Nanobody design against a DUF6894 domain

The site on this DUF6894 domain-containing protein from Hyphomicrobiales mixes oily and charged chemistry. Hydrophobic side chains from its strands and a helix lie among acidic residues, beside a loop with exposed backbone. A binder has to cover the nonpolar surface without burying polar groups that are left with no partner.

Target sequence: MTHYFIDTFDGMLDVRDGIGAEFASYDRACAEARRAVRDMIRDYTDDGGSRPISVSVRNRDGKTVYALRLDLSESFDRDD

Starting nanobody (VHH) sequence: QVQLQESGGGLVQAGGSLRLSCAASGYSFRILNWGWYRQAPGKEREFVAAILFFGSTLYADSVKGRFTISRDNAKNTVYLQMNSLKPEDTAVYYCAASRDLGGPPDYWGQGTQVTVSS

Structure prediction before any mutation:
Amino acid sequence: MTHYFIDTFDGMLDVRDGIGAEFASYDRACAEARRAVRDMIRDYTDDGGSRPISVSVRNRDGKTVYALRLDLSESFDRDD
Amino acid sequence: QVQLQESGGGLVQAGGSLRLSCAASGYSFRILNWGWYRQAPGKEREFVAAILFFGSTLYADSVKGRFTISRDNAKNTVYLQMNSLKPEDTAVYYCAASRDLGGPPDYWGQGTQVTVSS
């Protein structure tokens, strides 16, 4: 078990994980971070949020050891 | 913005139970850290419990084993189950959300009164 911190940005707010969690491996922490991105997409509303969604994994030394950024965008051609 | 509304407070006899709810609206419910705080008359607001994005929970020593925090992401709702209530638990209970648990919460509810009679 290794301790990692997962910080998130869902296009509206950035949230720092000051507590972290124990993971079986680096690969498992990265997989959980990817899952967080998928979950943030589920929360994406039709109100035109077009800001990046991102996640990062930090180790106990404060070093970022994984990052994922997903750019979501919409375009509208208003009918009026 | 993120807005919070507590419910479920009331009057209960010692040894009884209550469940508080915190309905959240706005954005970022899933990634925020959620917590409960309480303030008794004449005292400072104190930490009760928190639940983090990945499911980890924290409790003040005074409530461990009696209180349980949980969340329902589908309903954007945080709960505090309070069992074995004592008169010392009497306080206004506040729901709160934080971008970083290391500092003060960023968002607060209005509070709900819990009164435990002997």

Numbering is sequential along each chain and follows no antibody scheme. All structures and outcomes here are computational predictions, and none has been confirmed by experiment. Each round mutates the binder and is compared with the template, the best design up to that point.

Round 1. Tyrosine 27 to alanine, phenylalanine 54 to methionine and leucine 58 to threonine bring a large predicted loss. In the template, Tyr27 in CDR1 rests on target Met12 and Leu13, while in CDR2 Phe54 meets target Ile6, Glu32 and Ala36, and Leu58 covers target Ile19. The mutant cannot be placed reliably, so its contacts are unknown, but trimming several hydrophobic contacts at once is a plausible cause. The template stays.

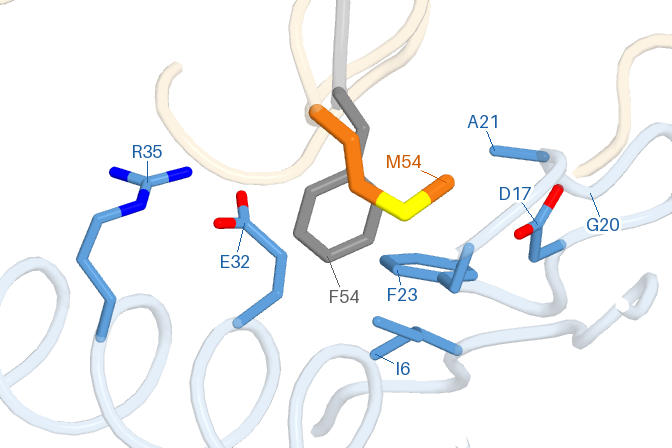
Phenylalanine 54 to methionine near target Ile6, Phe23 and Glu32, with the old side chain gray, the new one orange and target residues blue. Here and below, any dashes link polar atoms that lie close in one sampled model; the text counts only contacts that most of the models share.

Round 2. With leucine 101 to asparagine, predicted affinity rises. In CDR3, Leu101 only leans against target Ile19. Asn101 keeps that contact and hydrogen-bonds to target Asp17 and the backbone of Gly18 and Ile19, while its own backbone pairs with that of target Arg16. A small amide probably suits this loop because it can satisfy polar groups that leucine cannot. This design becomes the template.

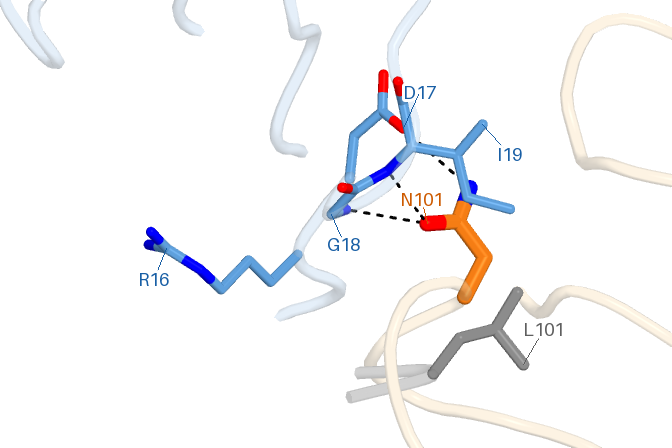
Leucine 101 to asparagine beside target Arg16, Asp17, Gly18 and Ile19.

Round 3. Tyrosine 27 to asparagine, arginine 99 to glycine and glycine 102 to threonine make predicted affinity fall sharply. No dependable complex emerges. Tyr27 and Arg99 both cover target Leu13 in the template, and Arg99 pairs backbones with target Arg16, whereas Gly102 only grazes target Gly18 and Ile19. Uncovering Leu13 or altering the flexibility of CDR3 could be responsible. None of the mutations is kept.

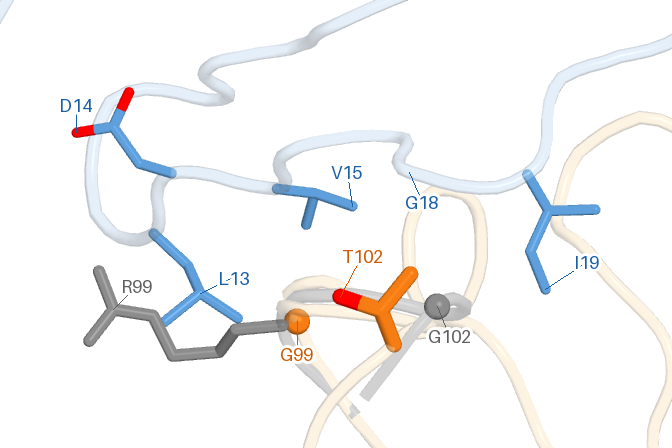
Arginine 99 to glycine and glycine 102 to threonine, with target Leu13, Val15, Gly18 and Ile19.

Round 4. A large predicted loss follows isoleucine 31 to leucine, phenylalanine 53 to glutamine and asparagine 101 to isoleucine. The template's Ile31 sits against target Asp10, Val15 and Met40, and Phe53 against target Thr8 and Ala36. The new binding mode is uncertain, but isoleucine cannot make the side-chain hydrogen bonds of Asn101, and glutamine is a polar substitute for a ring. The template is unchanged.

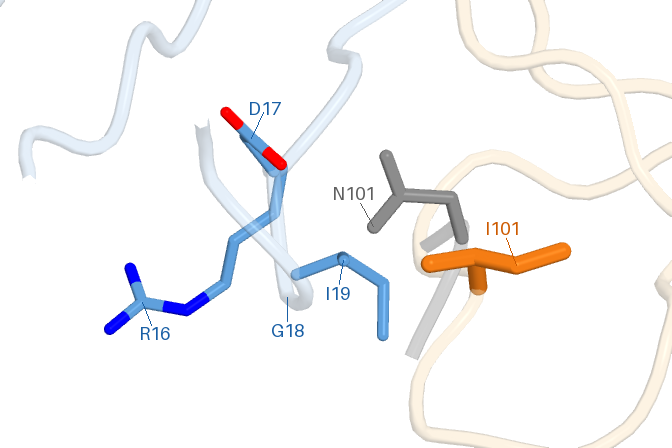
Asparagine 101 to isoleucine at the target loop from Arg16 to Ile19.

Round 5. Tyrosine 27 to leucine, phenylalanine 53 to isoleucine and arginine 99 to leucine leave predicted affinity about level. Leu27 retains target Met12 but not Leu13, and Ile53 only brushes target Thr8. Leu99 reproduces the arginine's contact with target Leu13 and its backbone bond to Arg16, suggesting that charge is dispensable here. A new bond from binder Asp100 to the target's Gly18 backbone may offset the thinner packing. The template is retained.

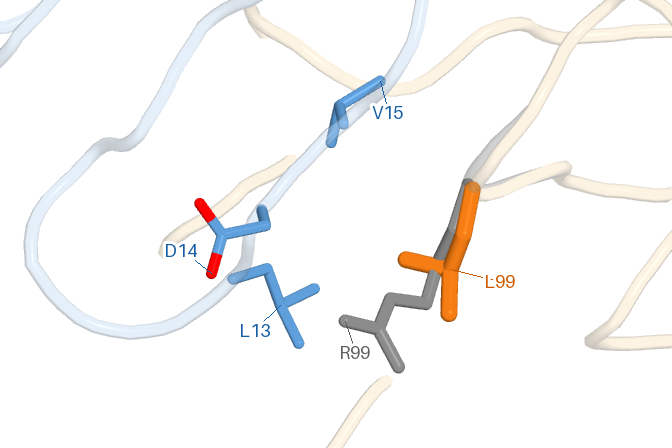
Arginine 99 to leucine next to target Leu13, Asp14 and Val15.

Round 6. Serine 28 to asparagine, phenylalanine 53 to methionine and glycine 102 to tyrosine give a steep predicted loss. Ser28 in the template hydrogen-bonds to target Asp10 and touches Leu13. Crowding there, losing the Phe53 ring or adding bulk at 102 might each matter, and without a trustworthy structure they cannot be told apart. All three are dropped.

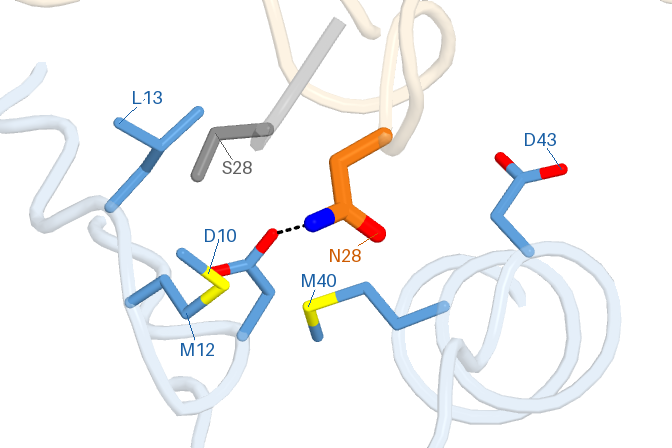
Serine 28 to asparagine near target Asp10, Met12 and Leu13.

Round 7. Predicted affinity falls with tyrosine 27 to tryptophan, serine 28 to histidine and phenylalanine 53 to glycine. His28 preserves the serine's contacts. Trp27, however, leaves target Met12 and Leu13 and merely grazes Asp10, and Gly53 gives up target Thr8 and Ala36. Lost packing at 27 and 53 is the likelier explanation. The template stands.

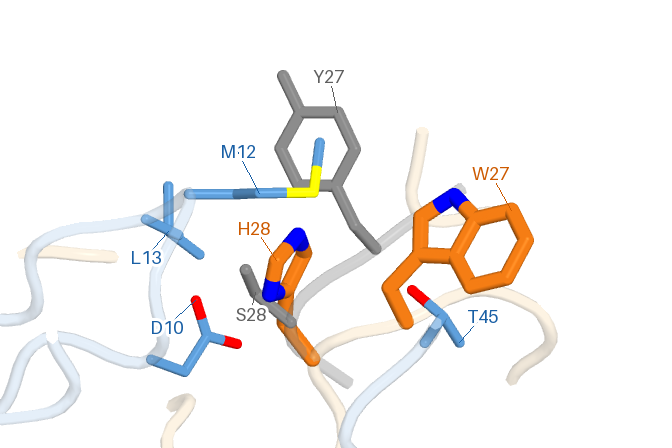
Tyrosine 27 to tryptophan and serine 28 to histidine, with target Asp10, Met12 and Leu13.

Round 8. For arginine 30 to tyrosine, phenylalanine 53 to histidine and asparagine 101 to glutamate, the predicted loss is large. The mutations remove Arg30's salt bridge to target Asp43, make the ring at 53 more polar and put an acid where Asn101 bonds to target Asp17. Repulsion from Asp17 is plausible, though the model finds no convincing arrangement to show it. Nothing is carried forward.

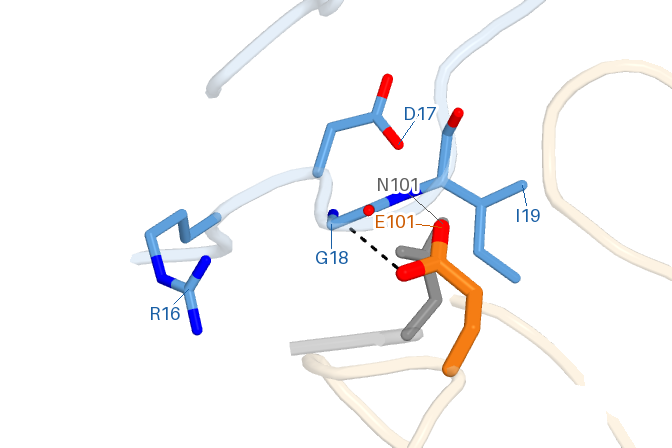
Asparagine 101 to glutamate alongside target Arg16, Asp17, Gly18 and Ile19.

Round 9. Arginine 30 to leucine, asparagine 33 to isoleucine and phenylalanine 54 to leucine produce a predicted gain. Leu30 forfeits the salt bridge to target Asp43 but lies along the helix at Asp39, Met40 and Asp43, and no longer puts a positive charge near target Arg42. Ile33 settles against target Val15, which asparagine hardly reaches, and Leu54 keeps the phenylalanine's partners. Better nonpolar coverage seems to outweigh the lost polar bonds, including those from Asn101 to target Arg16 and Asp17. All three enter the template.

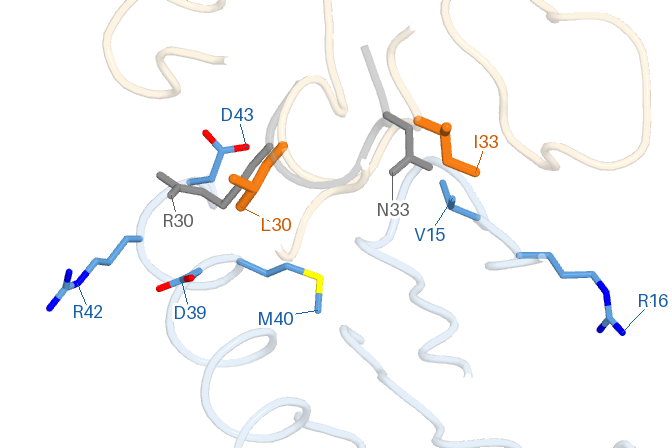
Arginine 30 to leucine and asparagine 33 to isoleucine, with target Val15, Asp39, Met40, Arg42 and Asp43.

Round 10. Leucine 52 to proline, leucine 54 to lysine and arginine 99 to threonine raise predicted affinity. Pro52 loses the leucine's contacts with target Asp17 and Ile19. Lys54 gives up target Ile6 but forms salt bridges with Glu32 and Asp39 on the helix. Thr99 keeps the backbone pairing with target Arg16, and Asn101 regains its bonds to target Arg16 and Asp17. These polar interactions may pay for the reduced packing, though no mutation is tested alone. This is the new template.

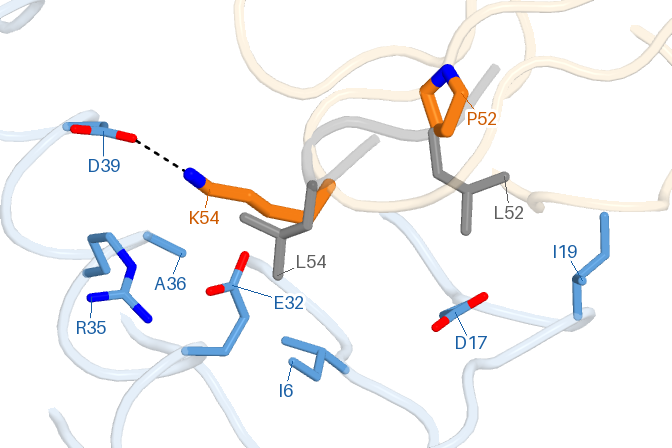
Leucine 54 to lysine and leucine 52 to proline, with target Asp17, Ile19, Glu32 and Asp39.

Round 11. Isoleucine 31 to threonine, proline 52 to asparagine and lysine 54 to leucine yield a predicted gain. Thr31 keeps target Met40 and exchanges Asp10 and Val15 for Thr8. Where proline has no lasting contact, Asn52 hydrogen-bonds to target Asp17 and the Gly20 backbone and touches Ile19. Leu54 trades the salt bridges for a nonpolar patch of target Ile6, Ala21 and Phe23, while binder Phe53 also reaches Ile6 and Ser56 bonds to the Gly20 backbone. CDR2 appears better seated overall, and the template takes all three.

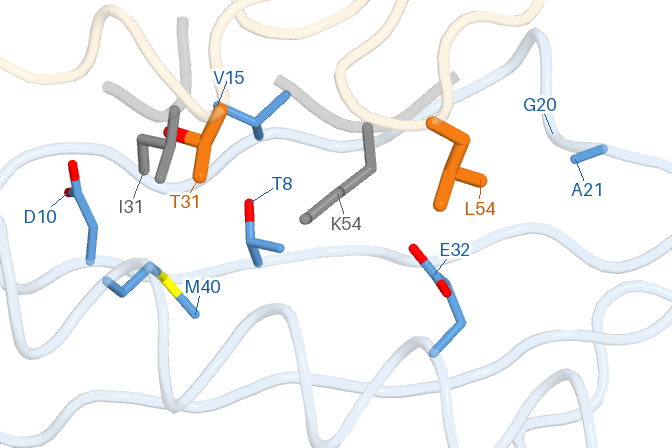
Lysine 54 to leucine and isoleucine 31 to threonine, with target Thr8, Ala21, Glu32 and Met40.

Round 12. Asparagine 52 to phenylalanine alone causes a large predicted loss. The ring still touches target Ile19 but cannot hydrogen-bond to Asp17 or Gly20. Binder Leu54 also slips off target Ala21, and Tyr107 off target Leu13. Since leucine and proline serve here in earlier templates, the ring's bulk probably adds to the cost of the missing bonds. Asn52 stays.

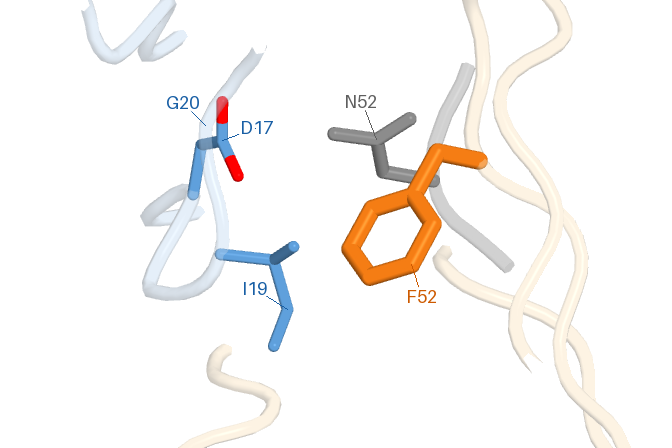
Asparagine 52 to phenylalanine facing target Asp17, Ile19 and Gly20.

Round 13. After tyrosine 27 to glycine, isoleucine 33 to valine and leucine 58 to tyrosine, predicted affinity falls. Gly27 leaves target Met12 and Leu13, the shorter Val33 only skims target Val15, and Tyr58 fails to hold the leucine's contact with target Ile19. Each mutation thins the hydrophobic contact, so the cost may be shared. The template remains.

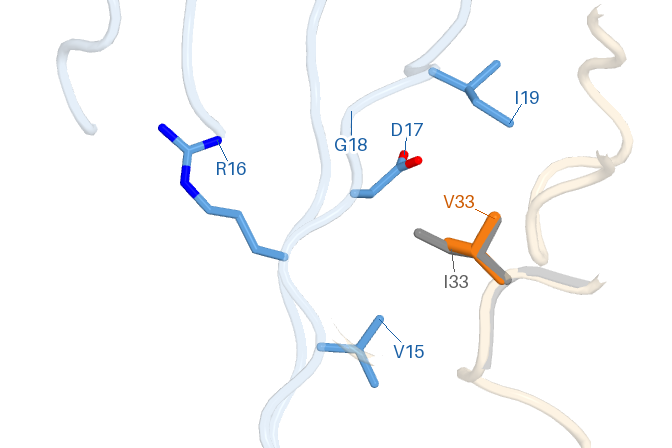
Isoleucine 33 to valine near target Val15, Asp17 and Ile19.

Round 14. Leucine 30 to glycine, isoleucine 33 to threonine and threonine 57 to glutamine lower predicted affinity steeply. Gly30 abandons target Asp39 and Met40, Thr33 loses target Val15, and binder Phe53 comes away from target Ala36. Position 57 has little contact to lose. Asn101 picks up a bond to target Asp17, apparently too little to replace the CDR1 packing. The mutations are discarded.

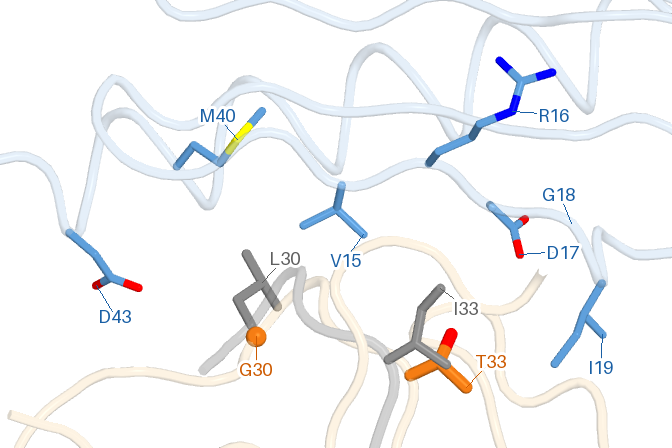
Isoleucine 33 to threonine and leucine 30 to glycine, with target Val15, Ile19, Met40 and Asp43.

Round 15. Serine 28 to tyrosine gives a predicted loss. Serine bonds to target Asp10 and touches Leu13, whereas Tyr28 makes no stable contact. Binder Tyr27 takes over bonding to Asp10, but Thr99 and Tyr107 both lose Leu13. The long ring probably cannot put its hydroxyl where serine does, and the surrounding fit shifts. Ser28 is kept.

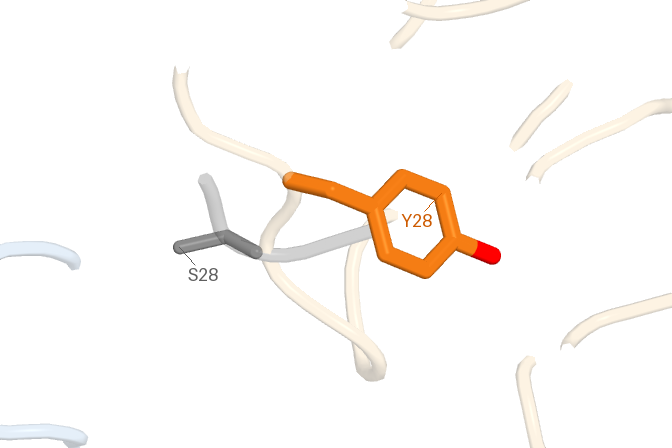
Serine 28 to tyrosine, with the old binder overlaid on the new pose and no target residue near enough to draw.

Round 16. Isoleucine 51 to proline, asparagine 52 to arginine and threonine 57 to leucine result in a large predicted loss. Positions 51 and 57 go from grazing target Ile19 to no persistent contact. Despite its charge, Arg52 forms no salt bridge with target Asp17 and touches only Ile19. Binder Ser56 loses target Gly20 and Leu58 loses target Ile19, although Asn101 gains bonds. Arginine may be too long, and proline may distort CDR2. The template is unaltered.

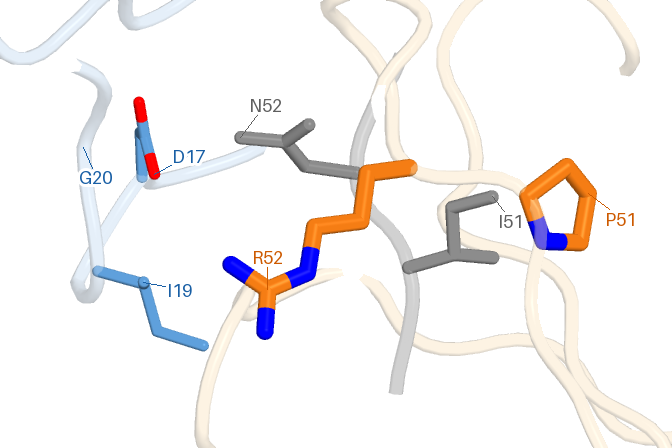
Asparagine 52 to arginine and isoleucine 51 to proline, with target Asp17, Ile19 and Gly20.

Round 17. With serine 28 to leucine, isoleucine 51 to valine and threonine 99 to tyrosine, predicted affinity falls a long way. Leu28 loses target Asp10 and Leu13, while Val51 remains as marginal as isoleucine. Tyr99 holds target Leu13 and the backbone bond to Arg16 but drops Val15, and binder Tyr107 leaves Leu13. The change at 28 echoes round 15, though it need not explain the whole loss. None is adopted.

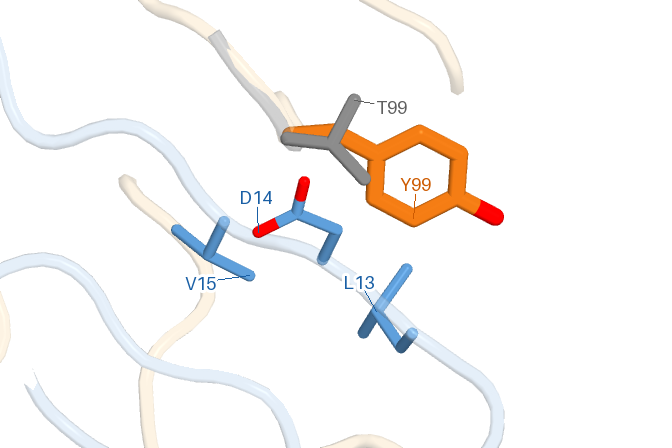
Threonine 99 to tyrosine beside target Leu13, Asp14 and Val15.

The best design comes from round 11, with a confidently modelled interface and a large predicted gain over the start. It differs from the start at Leu30, Thr31, Ile33, Asn52, Leu54, Thr99 and Asn101.

Final sequence: QVQLQESGGGLVQAGGSLRLSCAASGYSFLTLIWGWYRQAPGKEREFVAAINFLGSTLYADSVKGRFTISRDNAKNTVYLQMNSLKPEDTAVYYCAASTDNGGPPDYWGQGTQVTVSS

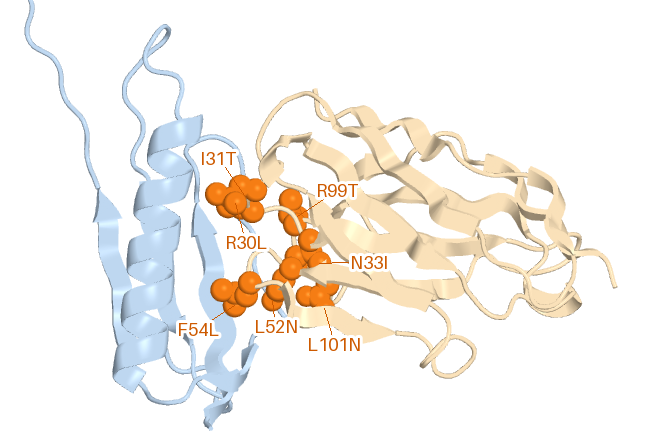
The final complex, with the target pale blue, the binder pale orange and side chains that differ from the start as orange spheres.

The predictions favor hydrophobic coverage with short polar side chains along the target's loop. On the nonpolar side, binder Tyr27, Leu32 and Tyr107 gather around target Leu13, Leu30 and Thr31 cover target Met40, Ile33 meets target Val15, and Leu58 meets target Ile19. Phe53 and Leu54 occupy the surface from target Ile6 and Thr8 across to Phe23 and the helix. Most evidence for these choices comes from grouped mutations.

Single mutations give the firmest support, favoring serine at binder position 28 for target Asp10, asparagine at 52 for target Asp17 and Gly20, and asparagine at 101 for the backbone around target Gly18. Position 99 pairs with target Arg16 through its backbone and accepts several side chains. Despite the acidic site, the best design needs no salt bridge. The predictions argue against bulky residues at 28 and 52 and, less directly, against an acid at 101 or small or polar replacements for the hydrophobic side chains at 27, 30, 33 and 53.